# Side-chain changes in a minibinder against a Neisseria phage-associated protein

A tryptophan near the target's C-terminus presented its broad indole ring to the binder at the site examined here. The target was a phage-associated protein from Neisseria, possibly a single domain of it, and the binder was a helical miniprotein of 93 residues. All structures and binding outcomes were computed, and no affinity was measured.

Target sequence: MNIIEKQALKFILKHTQETHQQEMSDYVQTHWARYRAGEINLQEAKTLAKQARPMLKPESVAELTEFVKKWSKRLNFK

Starting binder sequence: QKKKKLKKEIEKLIKKIVKEFEKEGEDDFFLDMAALIRQILEEEEEKKSSKSLRAYLKDLKDEVTESIKFVIVSIAGLVDDDLADEAIKILSQ

Computed backbone of the complex, before any changes:
């Protein structure tokens, strides 16, 4: 993983339940490696991320929602 | 030889940026870091430099761009289906 991806994983784990830290880390790293290999596309990455929702801290949902809204609109890949 | 020196300077600058963000210990600034790196790579690519250097810079920029895309989509997928679908639509254009 490059440093951007390592920092992103750290951010996800900060918002992951303490009892699910290793499980979330392994899950994310596995599926991001598959994306980098061209084995899955963005739609499939979304679906796999959805399956990880139960591991997330419930109190983090609002913060992560605002994070996604901010960055989806801000990132223009012209 | 001039191209080799410029590639090393760009790589050194990227490492310095990464080190500064890691040193600050802020977990949620990784997309700010990625956006800055991407902007620098784009600016260097737009300069009238050699074809091989432009290709190198484009490859690095594309790598950063792909990391940003799947990271945002993954985080969106963790919280909301509609947000993830919107993110994919925006990021795939």
């Amino acid at each position: 993983m490059n440093i951007i991806e390592k920092q992103a994983l750290k951010f996800i784990l900060k918002h992951t339940q303490e009892t699910h830290q290793q499980e979330m880390s392994d899950y994310v790293q596995t599926h991001w490696a598959r994306y980098r290999a061209g084995e899955i596309n963005l739609q499939e990455a979304k679906t796999l991320a959805k399956q990880a929702r139960p591991m997330l801290k419930p109190e983090s949902v609002a913060e992560l929602t605002e994070f996604v809204k901010k960055w989806s609109k801000r990132l223009n890949f012209k | 030889q001039k191209k080799k020196k410029l590639k090393k300077e760009i790589e050194k600058l990227i490492k310095k940026i990464v080190k500064e963000f890691e040193k600050e210990g802020e977990d949620d600034f990784f997309l700010d870091m990625a956006a800055l790196i991407r902007q620098i790579l784009e600016e260097e690519e737009e300069k009238k430099s050699s074809k091989s250097l432009r290709a190198y810079l484009k490859d690095l920029k594309d790598e950063v761009t792909e990391s940003i895309k799947f990271v945002i989509v993954s985080i969106a997928g963790l919280v909301d289906d509609d947000l993830a679908d919107e993110a994919i639509k925006i990021l795939s254009q």

In the starting model, binder helices 2 and 3 lay against that tryptophan, Trp71, while helix 4 reached the target's Lys46 and Lys50. Each variant was made from, and compared with, the best design so far, called the template. All changes were in the binder.

## 1. L13Y and V79L

The L13Y/V79L variant was predicted to bind far more weakly than the template. Tyr13 in helix 1 reached the target's Phe77, touching the residue and hydrogen bonding to its backbone, where leucine had made no lasting contact. Leu79 in helix 3 kept valine's target partners, Val61 and Leu64. Binder Val18, Asp27 and Asp28 lost contacts, but neither change could be blamed alone.

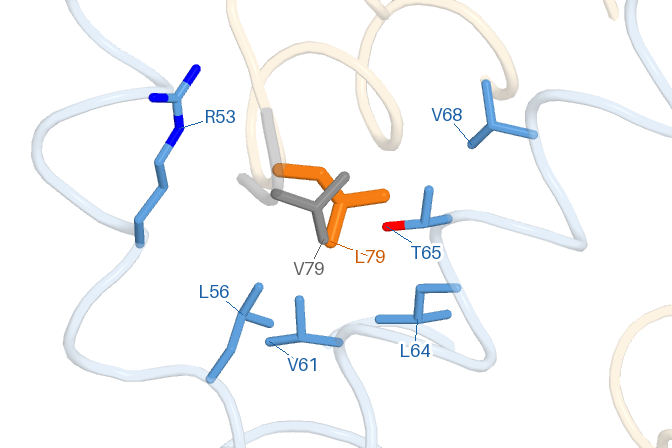
V79L beside target Val61 and Leu64, with the old side chain gray, the new one orange and target residues blue. Each close-up shows one of several predicted models, with close polar atoms joined by dashes; only those that persist from model to model count as bonds in the text.

## 2. E63N

With E63N in place, the template was expected to remain the better binder. Glu63 in helix 3 had only grazed the target's Asn2, and asparagine made no stable contact. Binder Leu31 also left target Phe67, suggesting an indirect cost.

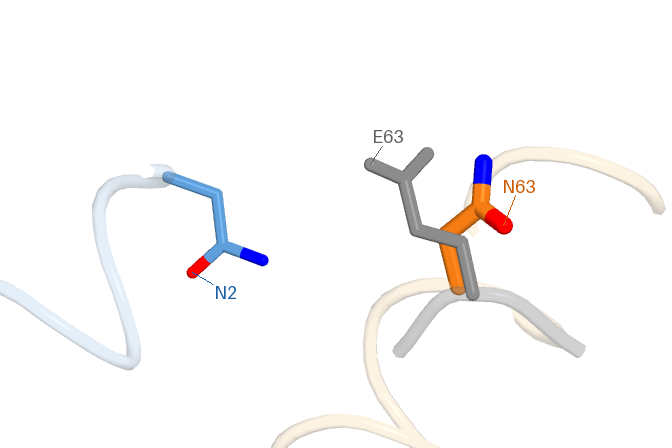
E63N near target Asn2.

## 3. E26P

In the E26P variant, predicted recognition of the target was poorer than in the template. Neither residue at this loop position held the target. Proline restricts the backbone, which may explain why neighbouring Asp27 and Asp28 left target Lys14 and Phe11, although many other variants lost these contacts too.

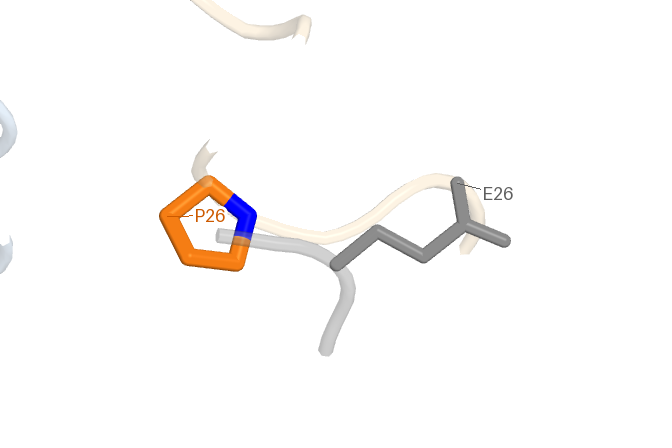
E26P, with the old binder laid onto the new pose and no target residue near enough to draw.

## 4. F30A and V79L

The F30A/V79L variant showed far weaker predicted binding than the template. Phe30 in helix 2 had covered the target's Gln7, Ala8, Phe11 and Phe67; alanine reached none of them, and the binder shifted. Leu79 added target Thr65 to its partners. Losing the ring was a plausible cause, but V79L had now featured in both large declines.

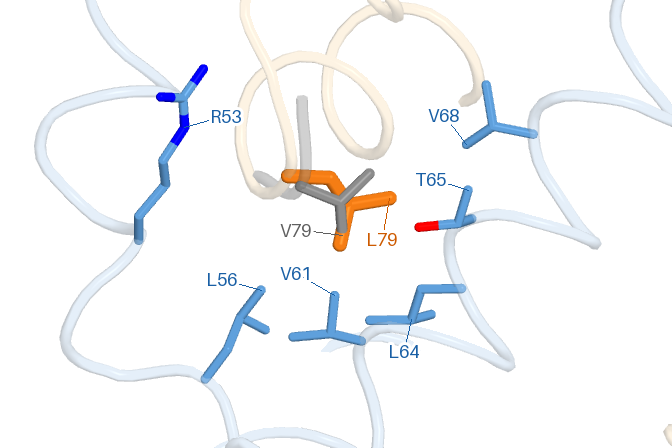
V79L among target Val61, Leu64 and Thr65.

## 5. K69L and L78A

With K69L and L78A, both in helix 3, the template was roughly matched in predicted binding and was retained. Leu69 gave up lysine's contact with target Phe77 and only brushed Leu75. Ala78 largely lost leucine's packing against target Ile12, Ala49, Ala52 and Leu56. New contacts, including a backbone hydrogen bond between binder Gly77 and target Lys50, may have compensated.

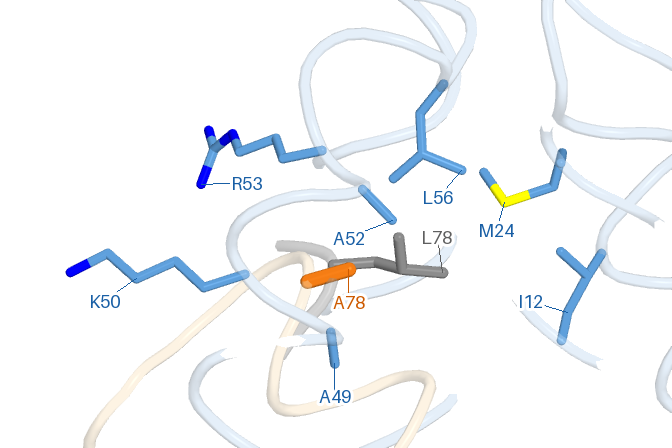
L78A facing target Ile12, Ala49, Ala52 and Leu56.

## 6. F30L

In the F30L variant, modelled recognition was about equal to that of the template, which was kept. Leucine held the target's Gln7 and Ala8 but lost Phe11 and Phe67. An aromatic ring thus appeared dispensable here when a sizeable hydrophobic side chain remained.

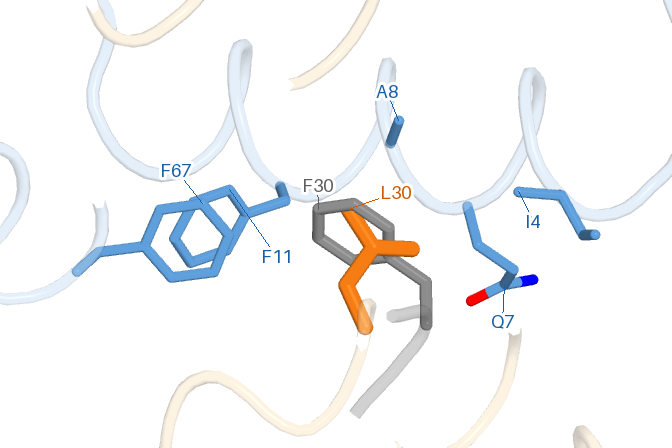
F30L beside target Gln7, Ala8, Phe11 and Phe67.

## 7. D32N and L83V

The D32N/L83V variant was predicted to bind more weakly than the template. Asp32 in helix 2 had rested on target Trp71 and formed a salt bridge with Arg74; neutral asparagine did neither. In helix 4, the shorter Val83 kept target Val68 but lost Thr65 and Lys69. Either loss could have mattered.

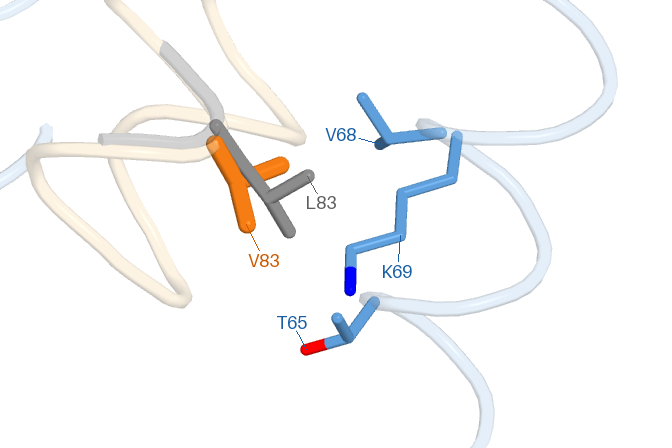
L83V opposite target Thr65, Val68 and Lys69.

## 8. L31S and E42L

With L31S and E42L in helix 2, the template remained the better predicted binder. Leu31 had lain against the target's Phe67 and Trp71. Serine kept Trp71 and hydrogen bonded to target Arg74 but lost Phe67, perhaps a poor exchange on an aromatic surface. Position 42 made no lasting target contact with either side chain.

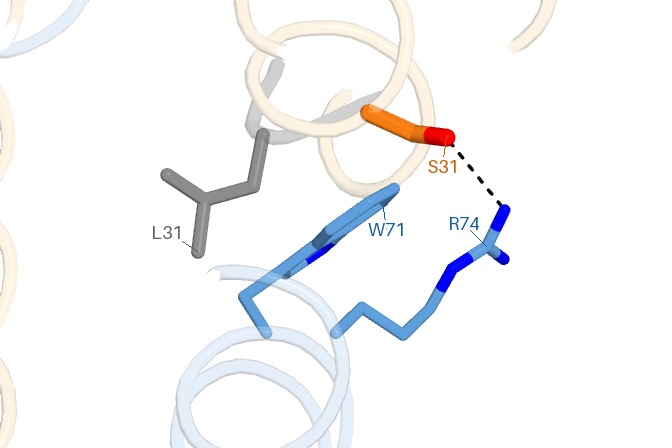
L31S near target Trp71 and Arg74, with the old binder laid onto the new pose.

## 9. T65I and I75H

In the T65I/I75H variant, computed recognition was poorer than in the template. Both positions lay in helix 3, where Ile65 lost threonine's contact with target Phe77. Ile75 had occupied a hydrophobic patch of target Phe11, Ile12, Leu64, Phe67 and Val68, and histidine lost Leu64 and Val68. Its polar ring probably suited this patch less well, though its effect was not isolated.

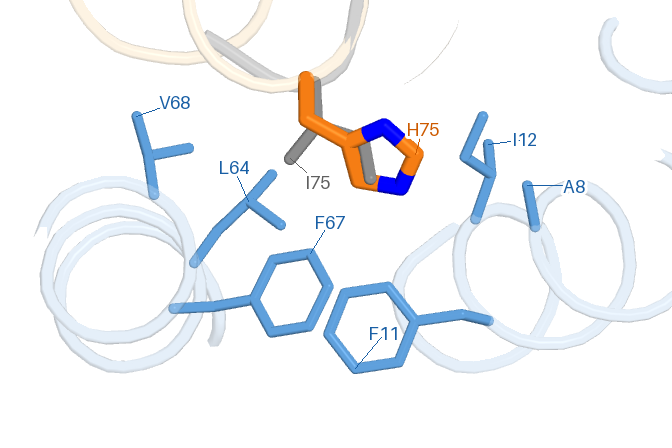
I75H against target Phe11, Ile12, Leu64, Phe67 and Val68.

## 10. S74F

The S74F variant was predicted to bind more strongly than the template and replaced it. Ser74 in helix 3 had hydrogen bonded to the target's Trp32. Phenylalanine instead reached target Tyr27, Val28 and Ala49, while binder Phe70 gained target His31 and Ala45. The larger side chain presumably filled space that serine had left open.

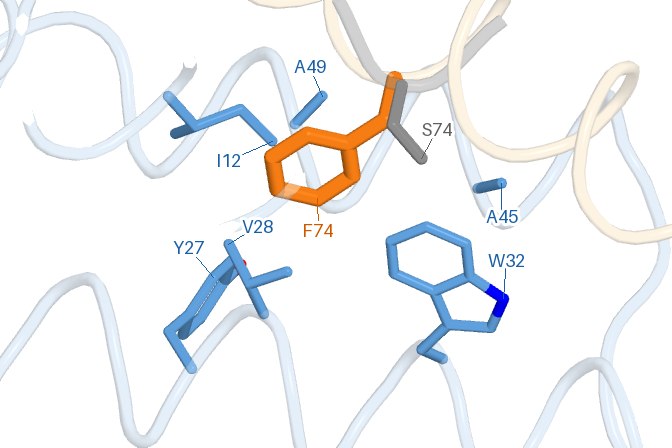
S74F among target Tyr27, Val28, Trp32 and Ala49.

## 11. D32L and K69Y

With D32L and K69Y, the new template was expected to be the better binder. Leu32 touched target Gln7, abandoning Trp71 and the salt bridge with Arg74. Tyr69 kept target Leu42 but lost Phe77. Binder Phe29 also took over target Ala8 and Phe11 from Phe30, suggesting that helix 2 had settled differently. Both replacements of Asp32 accompanied a predicted decline, but neither was tested alone.

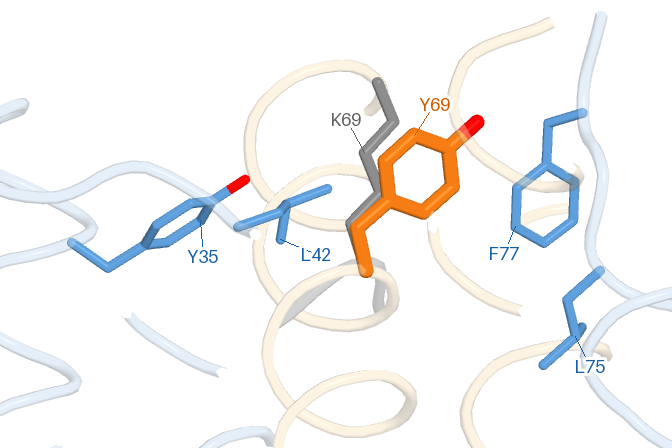
K69Y near target Leu42 and Phe77.

## 12. I88N

In the I88N variant, predicted recognition was poorer than in the template. Ile88 in helix 4 had lain against the target's Leu42, Gln43 and Lys46. Asparagine kept Leu42 and hydrogen bonded to Gln43 but lost Lys46. The new bond apparently did not repay the loss of nonpolar surface.

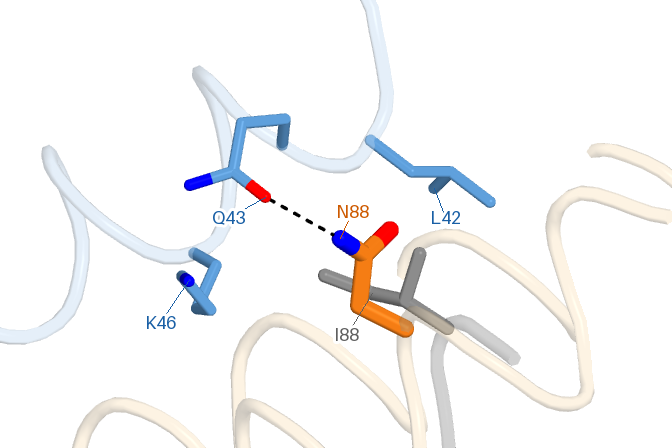
I88N beside target Leu42, Gln43 and Lys46.

## 13. I68Y and E86W

The I68Y/E86W variant showed weaker modelled binding than the template. In helix 3, Tyr68 traded target Phe77 for Ile4 and Leu75. In helix 4, Trp86 spread over target Val68, Lys69, Ser72 and Lys73, where glutamate had merely skimmed Lys73. Binder Phe30 meanwhile lost target Gln7 and Phe11, so the added bulk may have disturbed packing elsewhere.

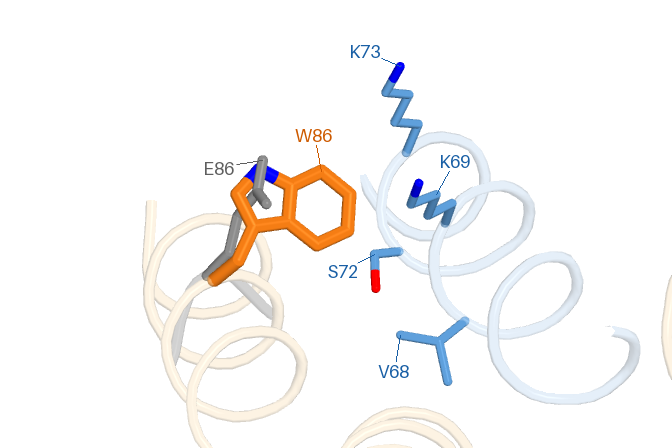
E86W against target Val68, Lys69, Ser72 and Lys73.

## 14. L31V and V79I

With L31V and V79I, the template was about matched as a predicted binder and stayed in place. Val31 kept the target's Phe67 and Trp71 and added Leu75. Ile79 kept target Leu64 and exchanged Val61 for Thr65. Both changes preserved hydrophobic character, and isoleucine, unlike leucine, shares valine's β-branching, which might suit position 79.

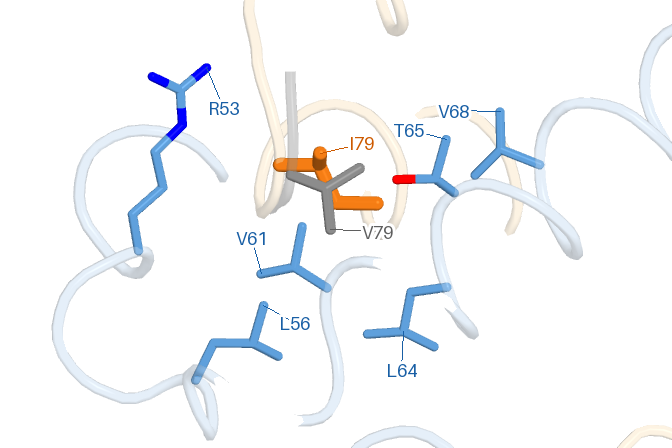
V79I beside target Val61, Leu64 and Thr65.

## 15. L78M

In the L78M variant, computed recognition was on par with the template's, and the change was not adopted. Methionine kept target Ala49, Ala52 and Leu56 and extended to Met24. Together with the earlier alanine variant, this suggested a tolerant position.

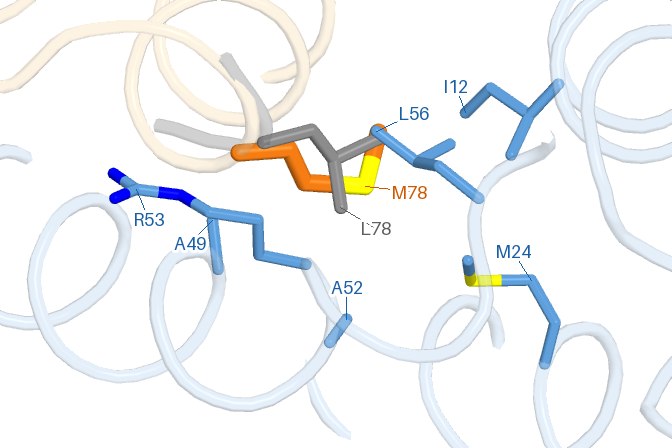
L78M among target Met24, Ala49, Ala52 and Leu56.

## 16. F74E and I90V

The F74E/I90V variant was predicted to bind more strongly than the template and succeeded it. Glu74 gave up phenylalanine's contacts but hydrogen bonded to target His31, Trp32 and the Lys46 backbone, while resting against Trp32 and Ala45. Val90 in helix 4 loosened isoleucine's contact with target Ser72, and binder Asp28 replaced Asp27 in a salt bridge with target Lys14. A carboxylate meeting several hydrogen-bond donors offered a plausible explanation, although the two changes were not separated.

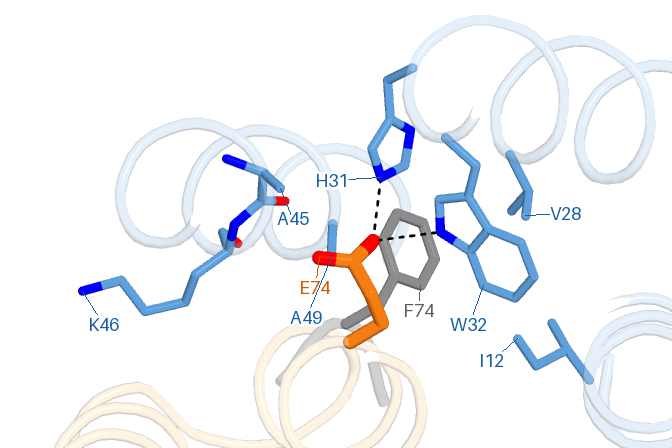
F74E among target His31, Trp32, Ala45 and Lys46.

## 17. I88V

With I88V, the template was expected to remain the better binder. Valine kept the target's Leu42 and Lys46 and also touched Gln43, so its own contacts did not explain the decline. Like asparagine, however, it offered less nonpolar bulk than isoleucine.

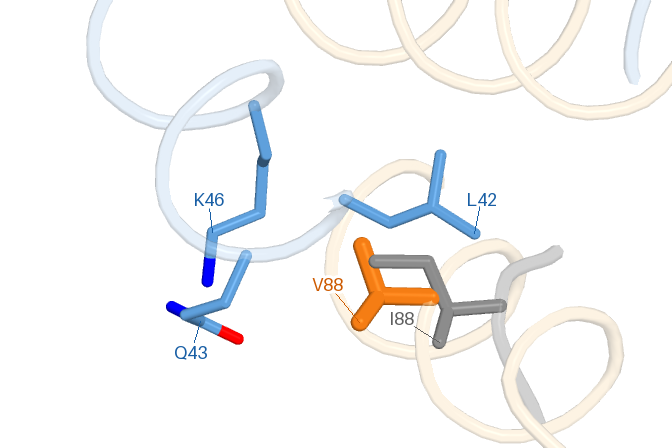
I88V beside target Leu42, Gln43 and Lys46.

## What the predictions favored

The best design was variant 16, which differed from the start by S74E and I90V. It had stronger predicted binding than the starting design and a confidently modelled interface.

Final binder sequence: QKKKKLKKEIEKLIKKIVKEFEKEGEDDFFLDMAALIRQILEEEEEKKSSKSLRAYLKDLKDEVTESIKFVIVEIAGLVDDDLADEAIKVLSQ

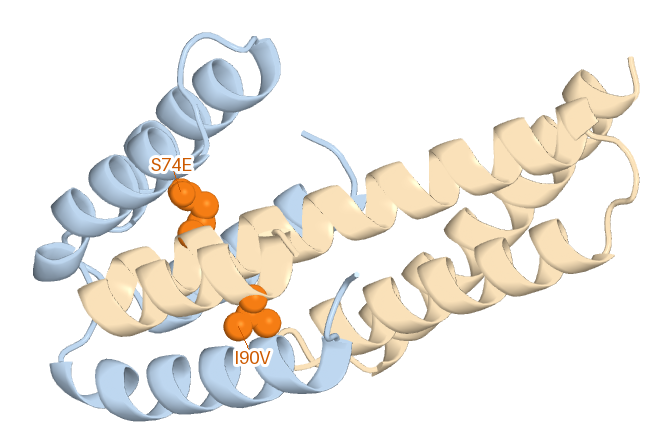
The final complex, with the target pale blue, the binder pale orange and side chains differing from the start as orange spheres.

The predictions favored a hydrophobic centre, with binder Ile75 on the target patch around Phe11 and Phe67, phenylalanine or leucine at position 30, and leucine or valine at 31 against target Trp71. Position 79 accepted valine or isoleucine, position 78 tolerated varied nonpolar side chains, and position 88 preferred isoleucine beside target Leu42 and Lys46.

Position 74 did best with a side chain longer than serine: phenylalanine for packing or, in the best design, glutamate bonded to target His31 and Trp32. Binder acids also met the target's basic residues, with Asp32 on Arg74, Asp28 on Lys14, Asp81 on Lys50 and Arg53, and Asp85 on Lys46, although only Asp32 was varied.

Single changes argued against a smaller residue at binder position 88, proline at 26 and asparagine at 63. Paired changes argued more tentatively against leucine at 79, alanine at 30, polar residues at 31 or 75, loss of the charge at 32, and bulky aromatics added merely to gain contacts.